# Designing a minibinder for an Aromia moschata gag domain-containing protein

The site on this retrotransposon gag domain-containing protein from Aromia moschata poses a mixed chemical problem. Its helices present leucines, isoleucines and tyrosines that suit burial, alongside charged side chains that are costly to bury without partners. All structures and binding changes here are computed, not measured.

Target: MERKLEDTKRQVQREILENIERLGDQLHRQALQILQSIPEEQQNDYNRITEALEIRYGHKYHQVYQSQVKSRQQRTNESLQEYEADIERLIHLAYLQAPKEFLEQIGIQTFIDGLLDTEMQLALRFGRHAKISDALEAALEFKAAKEAL

Starting binder, three helices and 73 residues: SSPTEQIRNLLKALQDIAAYMQAKGIKDLEIWLTAGMIVEKLRIASRKNIDGEDVAEDLQEIASDIRDFVATL

Co-folded model of the target and the binder:
């Protein structure tokens, strides 16, 4: 009885979270479409966009995304794929107009630094990764090799 | 009401606001980024609730943010 009720509660909570994430994806896409329509000179002025948000909302925008990038760690109930996907989302929102190469490097660093498995973390630090997806692939390969032992 | 039900209610409000913004053809980047920020705070609160953490203050802040946001539309 208690376990069955708890499983139902967890299912409802997961469904709500999935809907929150779906709404967030919608809002993210709209913001990026608008950002892409801004003249190139303004698109490269990351500080101008950030200042506008800070004036209107104080430091809340920065605190939501950039602090999460800095502190993101893999959760015990989170797959490597879920973890990597969330880092990609966070870095795009945290650094709205940054070059792709910068986003990839921040993403790789964030991904490796927050891995639960410290042996995996060490192994990946010595690897060469051009993209965060390369780091994810290496992590999955490490996991498969470790489980085979 | 429970934190899970409060989260559901806040999500419903944000879904309605997003639908309004889409229907009105709002093109202000700051408005869309603000809505996204509020949804992200709700996502964080939802994960905290799943993990068994206390979210009462988180949800009060989100509700206040929604009210202030709607006033700007």
């Amino acid at each position: 009885m208690e376990r069955k009720l708890e499983d139902t509660k967890r299912q409802v909570q997961r469904e709500i979270l999935e809907n929150i994430e779906r709404l967030g994806d919608q809002l993210h896409r709209q913001a990026l479409q608008i950002l892409q329509s801004i003249p190139e000179e303004q698109q490269n002025d990351y500080n101008r966009i950030t200042e506008a948000l800070e004036i209107r909302y104080g430091h809340k925008y920065h605190q939501v995304y950039q602090s999460q990038v800095k502190s993101r760690q893999q959760r015990t109930n989170e797959s490597l794929q879920e973890y990597e996907a969330d880092i990609e989302r966070l870095i795009h929102l945290a650094y709205l107009q940054a070059p792709k190469e910068f986003l990839e490097q921040i993403g790789i660093q964030t991904f490796i630094d927050g891995l639960l498995d410290t042996e995996m973390q060490l192994a990946l630090r010595f690897g060469r990764h051009a993209k965060i997806s390369d780091a994810l692939e290496a992590a999955l390969e490490f996991k498969a090799a470790k489980e085979a032992l | 009401s429970s934190p899970t039900e409060q989260i559901r209610n806040l999500l419903k409000a944000l879904q309605d606001i997003a639908a309004y913004m889409q229907a009105k053809g709002i093109k202000d980047l700051e408005i869309w980024l603000t809505a996204g920020m509020i949804v992200e705070k709700l996502r964080i609160a939802s994960r905290k609730n799943i993990d068994g953490e206390d979210v009462a203050e988180d949800l009060q802040e989100i509700a206040s943010d929604i009210r202030d946001f709607v006033a700007t539309l």

Each candidate is built on the baseline, the best design so far.

## 1. M37L and D65A

Binder Met37 lies against target Tyr57, Lys60, Tyr61 and Val64, while binder Asp65 pairs with that lysine. Given M37L and D65A, the binder is predicted to bind no differently, so the baseline stays. Leu37 touches target Tyr61, Val64 and Tyr65, and Ala65 has no steady partner. The salt bridge seems dispensable here.

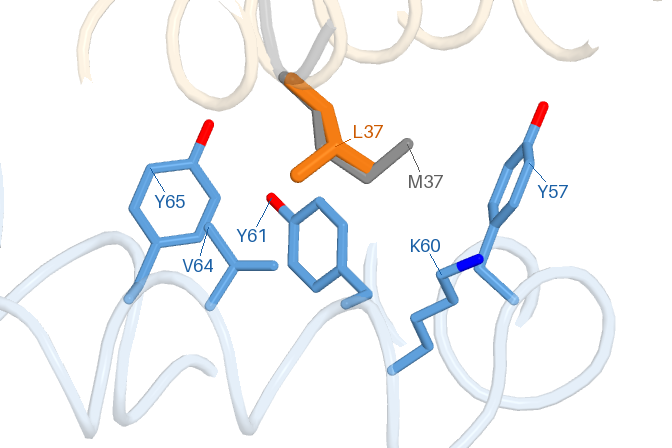
M37L near target Tyr57, Lys60, Tyr61, Val64 and Tyr65, with the old side chain gray, the new one orange and target residues blue. Each close-up shows one of several predicted models, with close polar atoms joined by dashes; the text goes by what most predictions agree on, which may be fewer bonds.

## 2. L42F

Binder Leu42 rests on target Ile20. L42F appears inconsequential for predicted binding and is dropped. The ring meets the same isoleucine, apparently finding no new partner for its bulk.

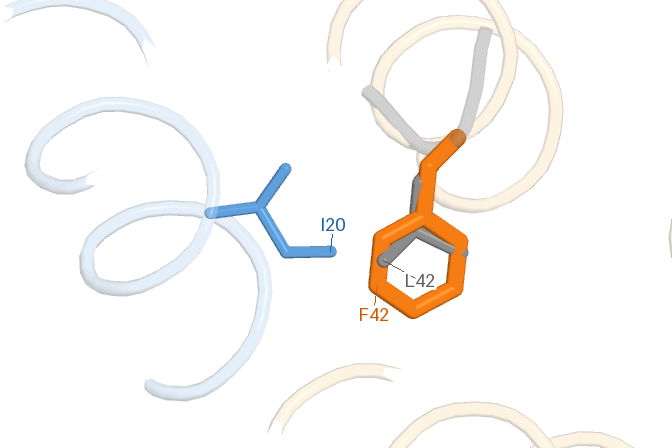
L42F beside target Ile20.

## 3. E30V

Binder Glu30 touches target Leu53 and forms a salt bridge with Arg56. Against the baseline, E30V is predicted to be stronger, and it is kept. Val30 nestles against target Leu53, Arg56 and Tyr57, while binder Asp28 takes over the salt bridge. Valine probably suits this largely nonpolar patch better, with the arginine still compensated.

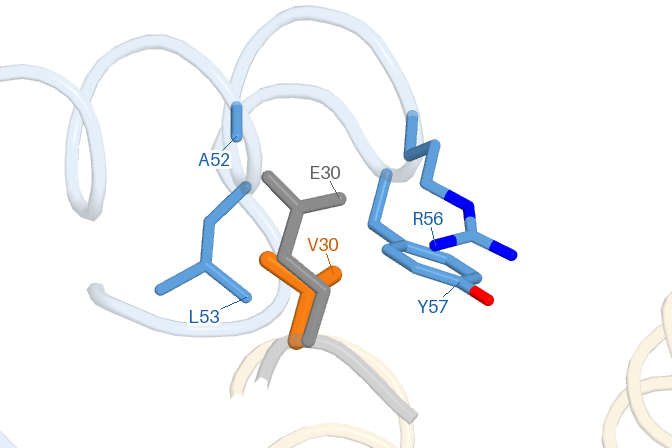
E30V among target Ala52, Leu53, Arg56 and Tyr57.

## 4. L14I

Binder Leu14 grazes target Leu23. With L14I, the binder is expected to bind about as well, and the baseline stands. Isoleucine makes fuller contact with Leu23, seemingly too modest a change to matter.

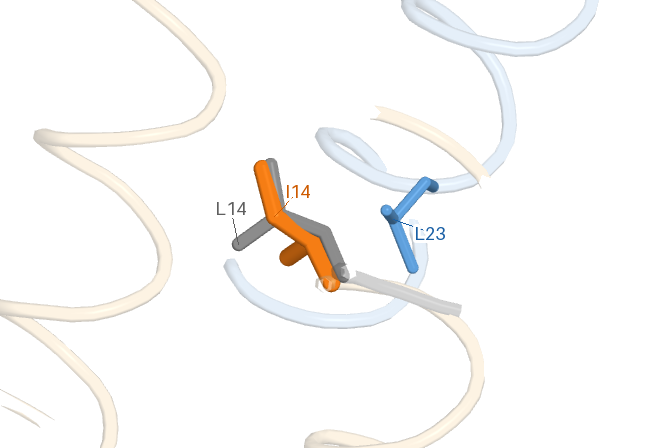
L14I beside target Leu23.

## 5. Q22M

Binder Gln22 only brushes target Gln26 and Gln30. Q22M appears neutral for modelled binding and is set aside. Methionine settles against target Gln30, but this polar edge probably offers little hydrophobic reward.

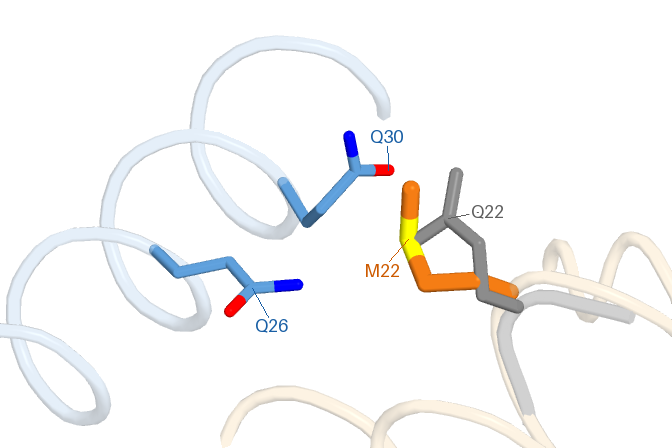
Q22M near target Gln26 and Gln30.

## 6. L29I and I50Q

Binder Leu29 contacts target Ala31, Ile34, Leu35 and Ile49, while binder Ile50 lies on target Gln13 and Leu17. The pair is predicted to bind more strongly than the baseline, and both are carried forward. Ile29 retains those contacts except Ile34. Gln50 leaves Leu17 but hydrogen-bonds to the backbone of Gln13. That bond is a plausible source of the gain, although neither substitution is tested alone.

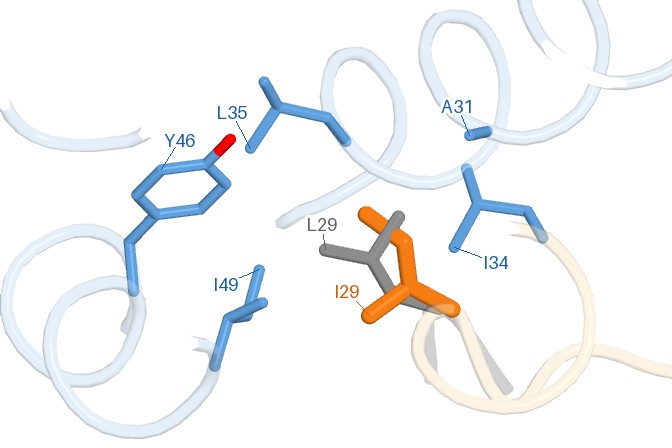
L29I among target Ala31, Ile34, Leu35, Tyr46 and Ile49.

## 7. A35L

Binder Ala35 sits against target Leu27. Given A35L, the binder is predicted to bind worse, so alanine stays. Leucine still touches Leu27, but binder Trp32 and Leu33 lose target Ala31, and binder Gln22 loses a hydrogen bond to target Gln30. The larger side chain probably props the helices apart.

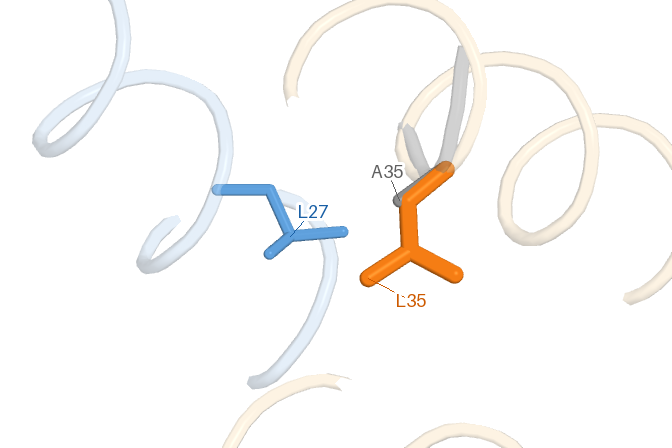
A35L against target Leu27.

## 8. L11P, L42F and N49A

Binder Leu11 covers target Asn19 and Ile20, binder Leu42 shares that isoleucine, and binder Asn49 skims target Gln13. The combination appears severely detrimental to predicted binding and is discarded. No reliable bound arrangement emerges to interpret. Proline is the natural suspect, since it interrupts helical hydrogen bonding and L42F alone was tolerated earlier.

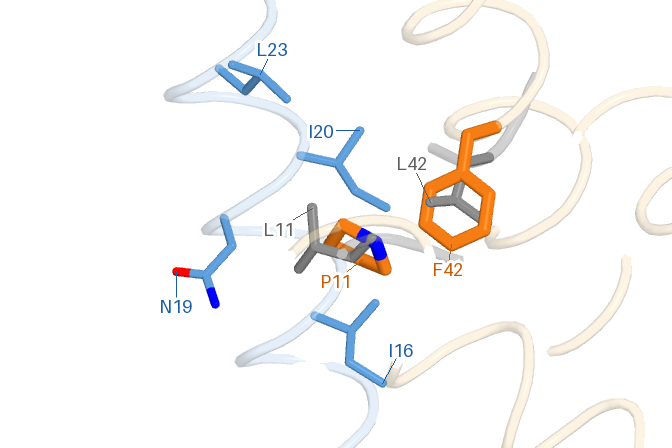
L11P and L42F with target Ile16, Asn19, Ile20 and Leu23.

## 9. Q15Y, Q22H and R47D

Binder Gln15 lightly touches target Asn19 and Leu23, and binder Gln22 hydrogen-bonds to target Gln30. Binder Arg47 pairs with target Glu21 and lies along Leu17 and the similarly charged Arg75. Relative to the baseline, this candidate is computed to be weaker and is dropped.

The new contacts look attractive: Tyr15 hydrogen-bonds to the target Asn19 backbone, His22 bonds to target Gln26, and Asp47 pairs with target Arg75. However, position 47 gives up Leu17 and Glu21, while binder Thr4 and Arg8 lose target Gln13 and Ile16. These losses may outweigh the added polar bonds.

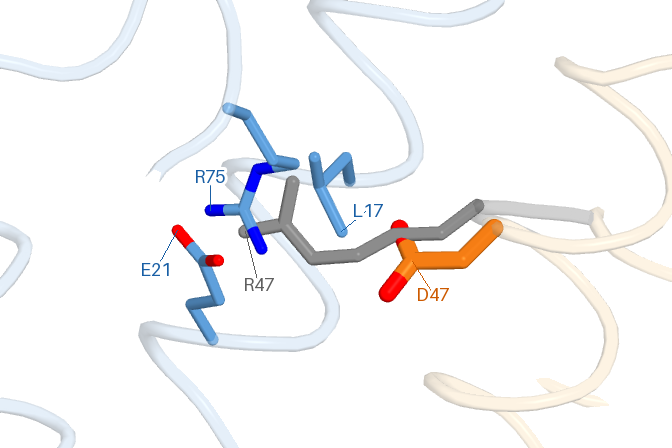
R47D near target Leu17, Glu21 and Arg75.

## 10. E40D and Q50F

Binder Glu40 reaches across target Val64 and Tyr65 to pair with Arg89, while binder Gln50 bonds to the target Gln13 backbone. With E40D and Q50F, the binder is expected to bind far worse, and neither is kept. Asp40 loses the salt bridge, probably because it is too short. Phe50 touches target Arg10 and Gln13 but cannot make the side-chain hydrogen bond. The binder's Gly36 backbone also loses its bond to target Tyr65. Either substitution could be responsible.

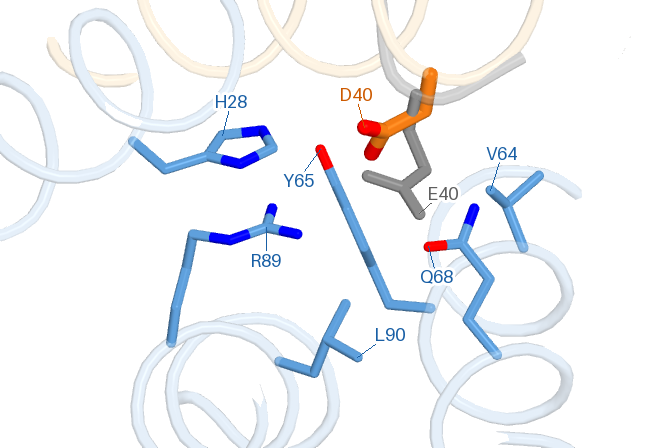
E40D among target His28, Val64, Tyr65, Gln68, Arg89 and Leu90.

## 11. R47V and Q50N

Binder Arg47 spans target Leu17, Glu21 and Arg75, near the bond from binder Gln50 to target Gln13. These substitutions appear very harmful to predicted binding, leaving the baseline unchanged. Val47 retains only Leu17, and Asn50 touches Gln13 without the backbone bond. Binder Arg43 also loses its salt bridge to target Asp86. Both replacements may simply lack reach.

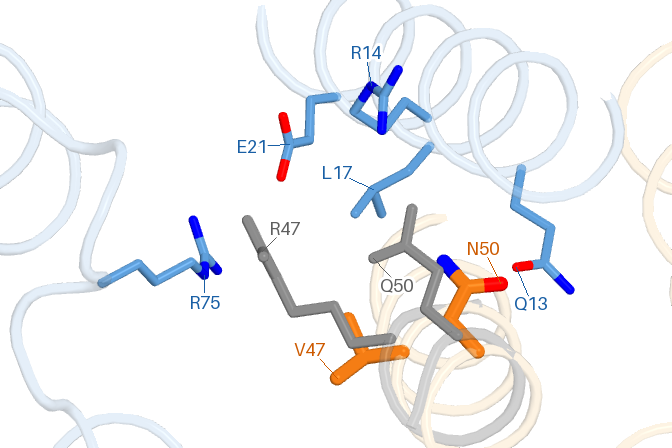
R47V and Q50N near target Gln13, Arg14, Leu17, Glu21 and Arg75.

## 12. R8E, L33F and F69Q

Binder Arg8 leans on target Ile16, binder Leu33 fits among target Ala31, Leu53, Tyr61 and Leu96, and binder Phe69 grazes target Tyr57. Compared with the baseline, the candidate is predicted to be much weaker and is discarded. Glu8 keeps Ile16, and Gln69 scarcely reaches target Arg56. Phe33 retains only Leu53 and picks up target Leu93, while binder Asp28 and Val30 lose Arg56. The ring may fit this pocket poorly, though its effect is not isolated.

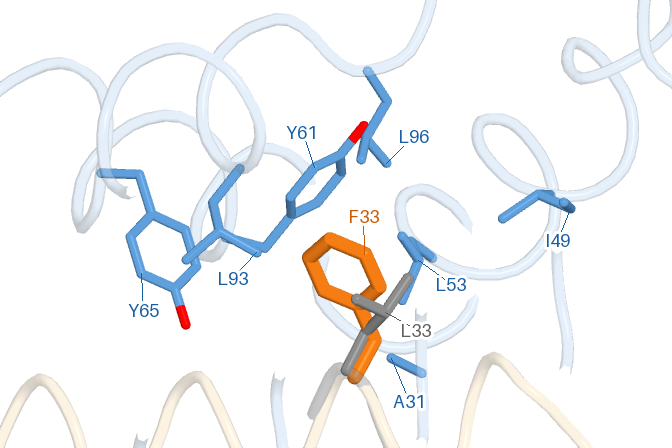
L33F among target Ala31, Ile49, Leu53, Tyr61, Tyr65, Leu93 and Leu96.

## 13. L11V, L14Y and W32H

Binder Leu11 contacts target Asn19 and Ile20, and binder Leu14 brushes target Leu23. Binder Trp32 spreads across target Leu27, Gln30, Ala31 and Ile34. Given these substitutions, the binder is expected to bind far worse, so the baseline holds. The complex cannot be modelled with confidence, leaving no contacts to explain the result. Shrinking the tryptophan and Leu11 plausibly removes important nonpolar surface.

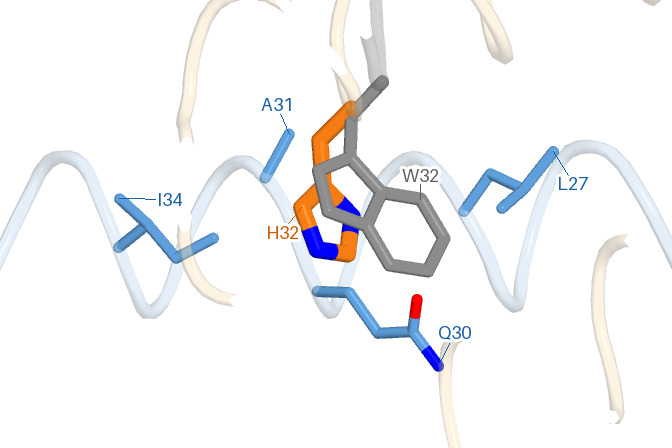
W32H with target Leu27, Gln30, Ala31 and Ile34.

## 14. A18K, R47W and I62V

Binder Ala18 barely reaches target Leu23, Gln26 and Leu27. Binder Arg47 pairs with target Glu21 while touching Leu17 and Arg75, and binder Ile62 has no steady target contact. The combination appears beneficial to predicted binding and becomes the baseline.

Lys18 lies along target Leu23 and Leu27, presumably using its methylenes, while Val62 remains out of contact. Trp47 gives up the salt bridge but covers target Leu17, Arg72 and Arg75. An indole offers a broad, uncharged face that suits both leucine and arginine, which the small aspartate and valine could not supply. That is a reasonable explanation, but the credit cannot be divided.

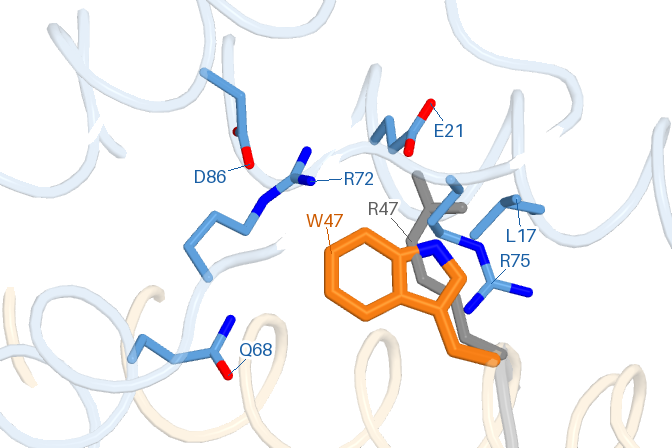
R47W among target Leu17, Glu21, Gln68, Arg72, Arg75 and Asp86.

## 15. R8F and E40R

Binder Arg8 rests on target Ile16. Binder Glu40 lies across target Val64 and Tyr65, hydrogen-bonds to Gln68 and pairs with Arg89. Against the baseline, this pair is computed to be far weaker and is dropped. Phe8 keeps Ile16, but the binder shifts, and Arg40 engages target Glu54 and His62 instead. Repulsion from target Arg89 may drive the move, although R8F could contribute.

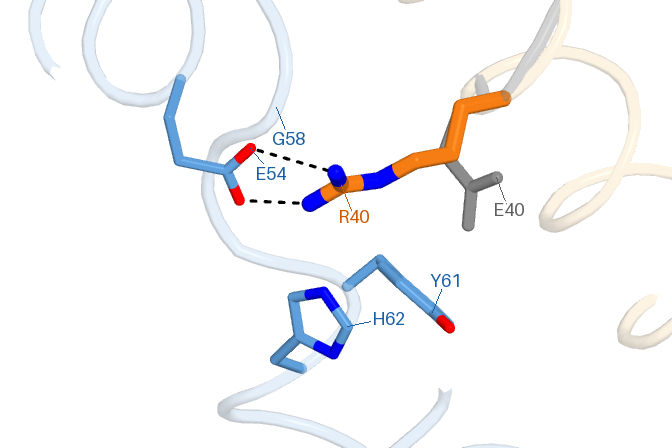
E40R near target Glu54, Gly58, Tyr61 and His62, with the old binder laid onto the new pose.

## 16. K27D, D51E and D65N

Binder Lys27 skims target Ile34, while binder Asp51 and Asp65 pair with target Arg75 and Lys60, respectively. With these substitutions, the binder is predicted to bind much worse, and none is kept. Asp27 still only grazes Ile34, Glu51 has no steady partner, and Asn65 touches target Tyr57. The bridge from binder Asp28 to target Arg56 also disappears. Since D65A was tolerated alongside M37L, the losses at Arg75 and Arg56 are likelier causes than the loss at Lys60.

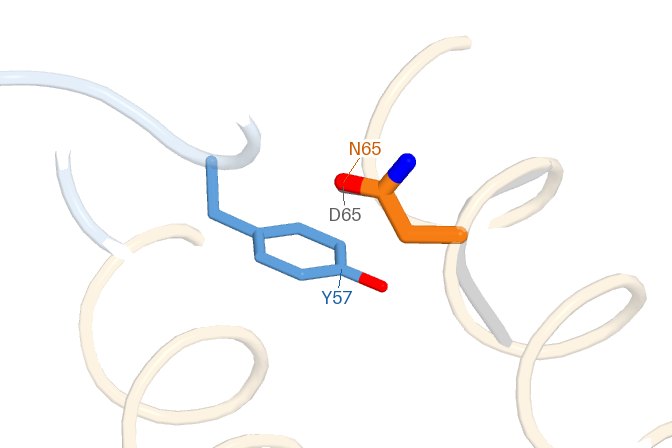
D65N beside target Tyr57, with the old binder laid onto the new pose.

## The resulting design

Candidate 14 is the best overall, carrying A18K, L29I, E30V, R47W, I50Q and I62V. Its interface is confidently modelled, and it is predicted to bind far better than the starting design.

Final sequence: SSPTEQIRNLLKALQDIKAYMQAKGIKDIVIWLTAGMIVEKLRIASWKNQDGEDVAEDLQEVASDIRDFVATL

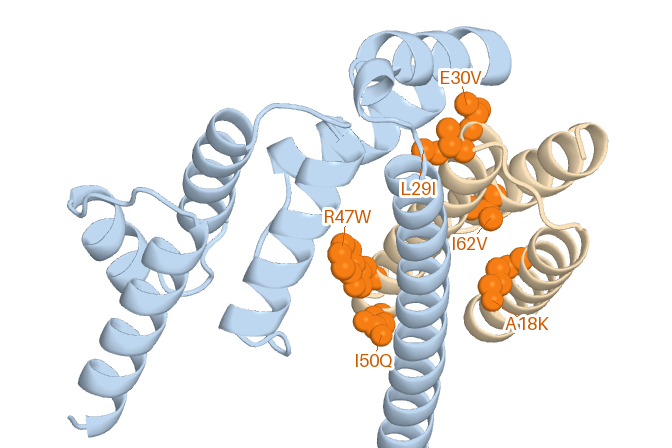
The final complex, with the target pale blue, the binder pale orange and side chains that differ from the start as orange spheres.

## What this target wants

The predictions favor an interface carried by the binder's second helix. At one end, nonpolar Ile29, Val30, Trp32 and Leu33 cover the target surface around Leu27, Ala31 and Leu53, with binder Asp28 answering target Arg56. The clearest single-substitution evidence favors valine over glutamate at binder position 30 and alanine over leucine at 35.

Further along, the favored binder has a long acidic side chain at 40 for target Arg89, and Arg43 for target Glu21 and Asp86. It places a broad aromatic at 47, glutamine at 50 and aspartate at 51 around target Gln13, Leu17 and Arg75. Its first helix adds Leu11 and Lys18 against target Ile20, Leu23 and Leu27. These preferences are less certain, resting on combined substitutions or contacts alone.

The predictions argue against crowding binder positions 33 and 35, shrinking 11, 32, 47 or 50, putting proline in the first helix, and shortening or reversing the acid at 40. An added contact seems of little value when established ones are lost to make it.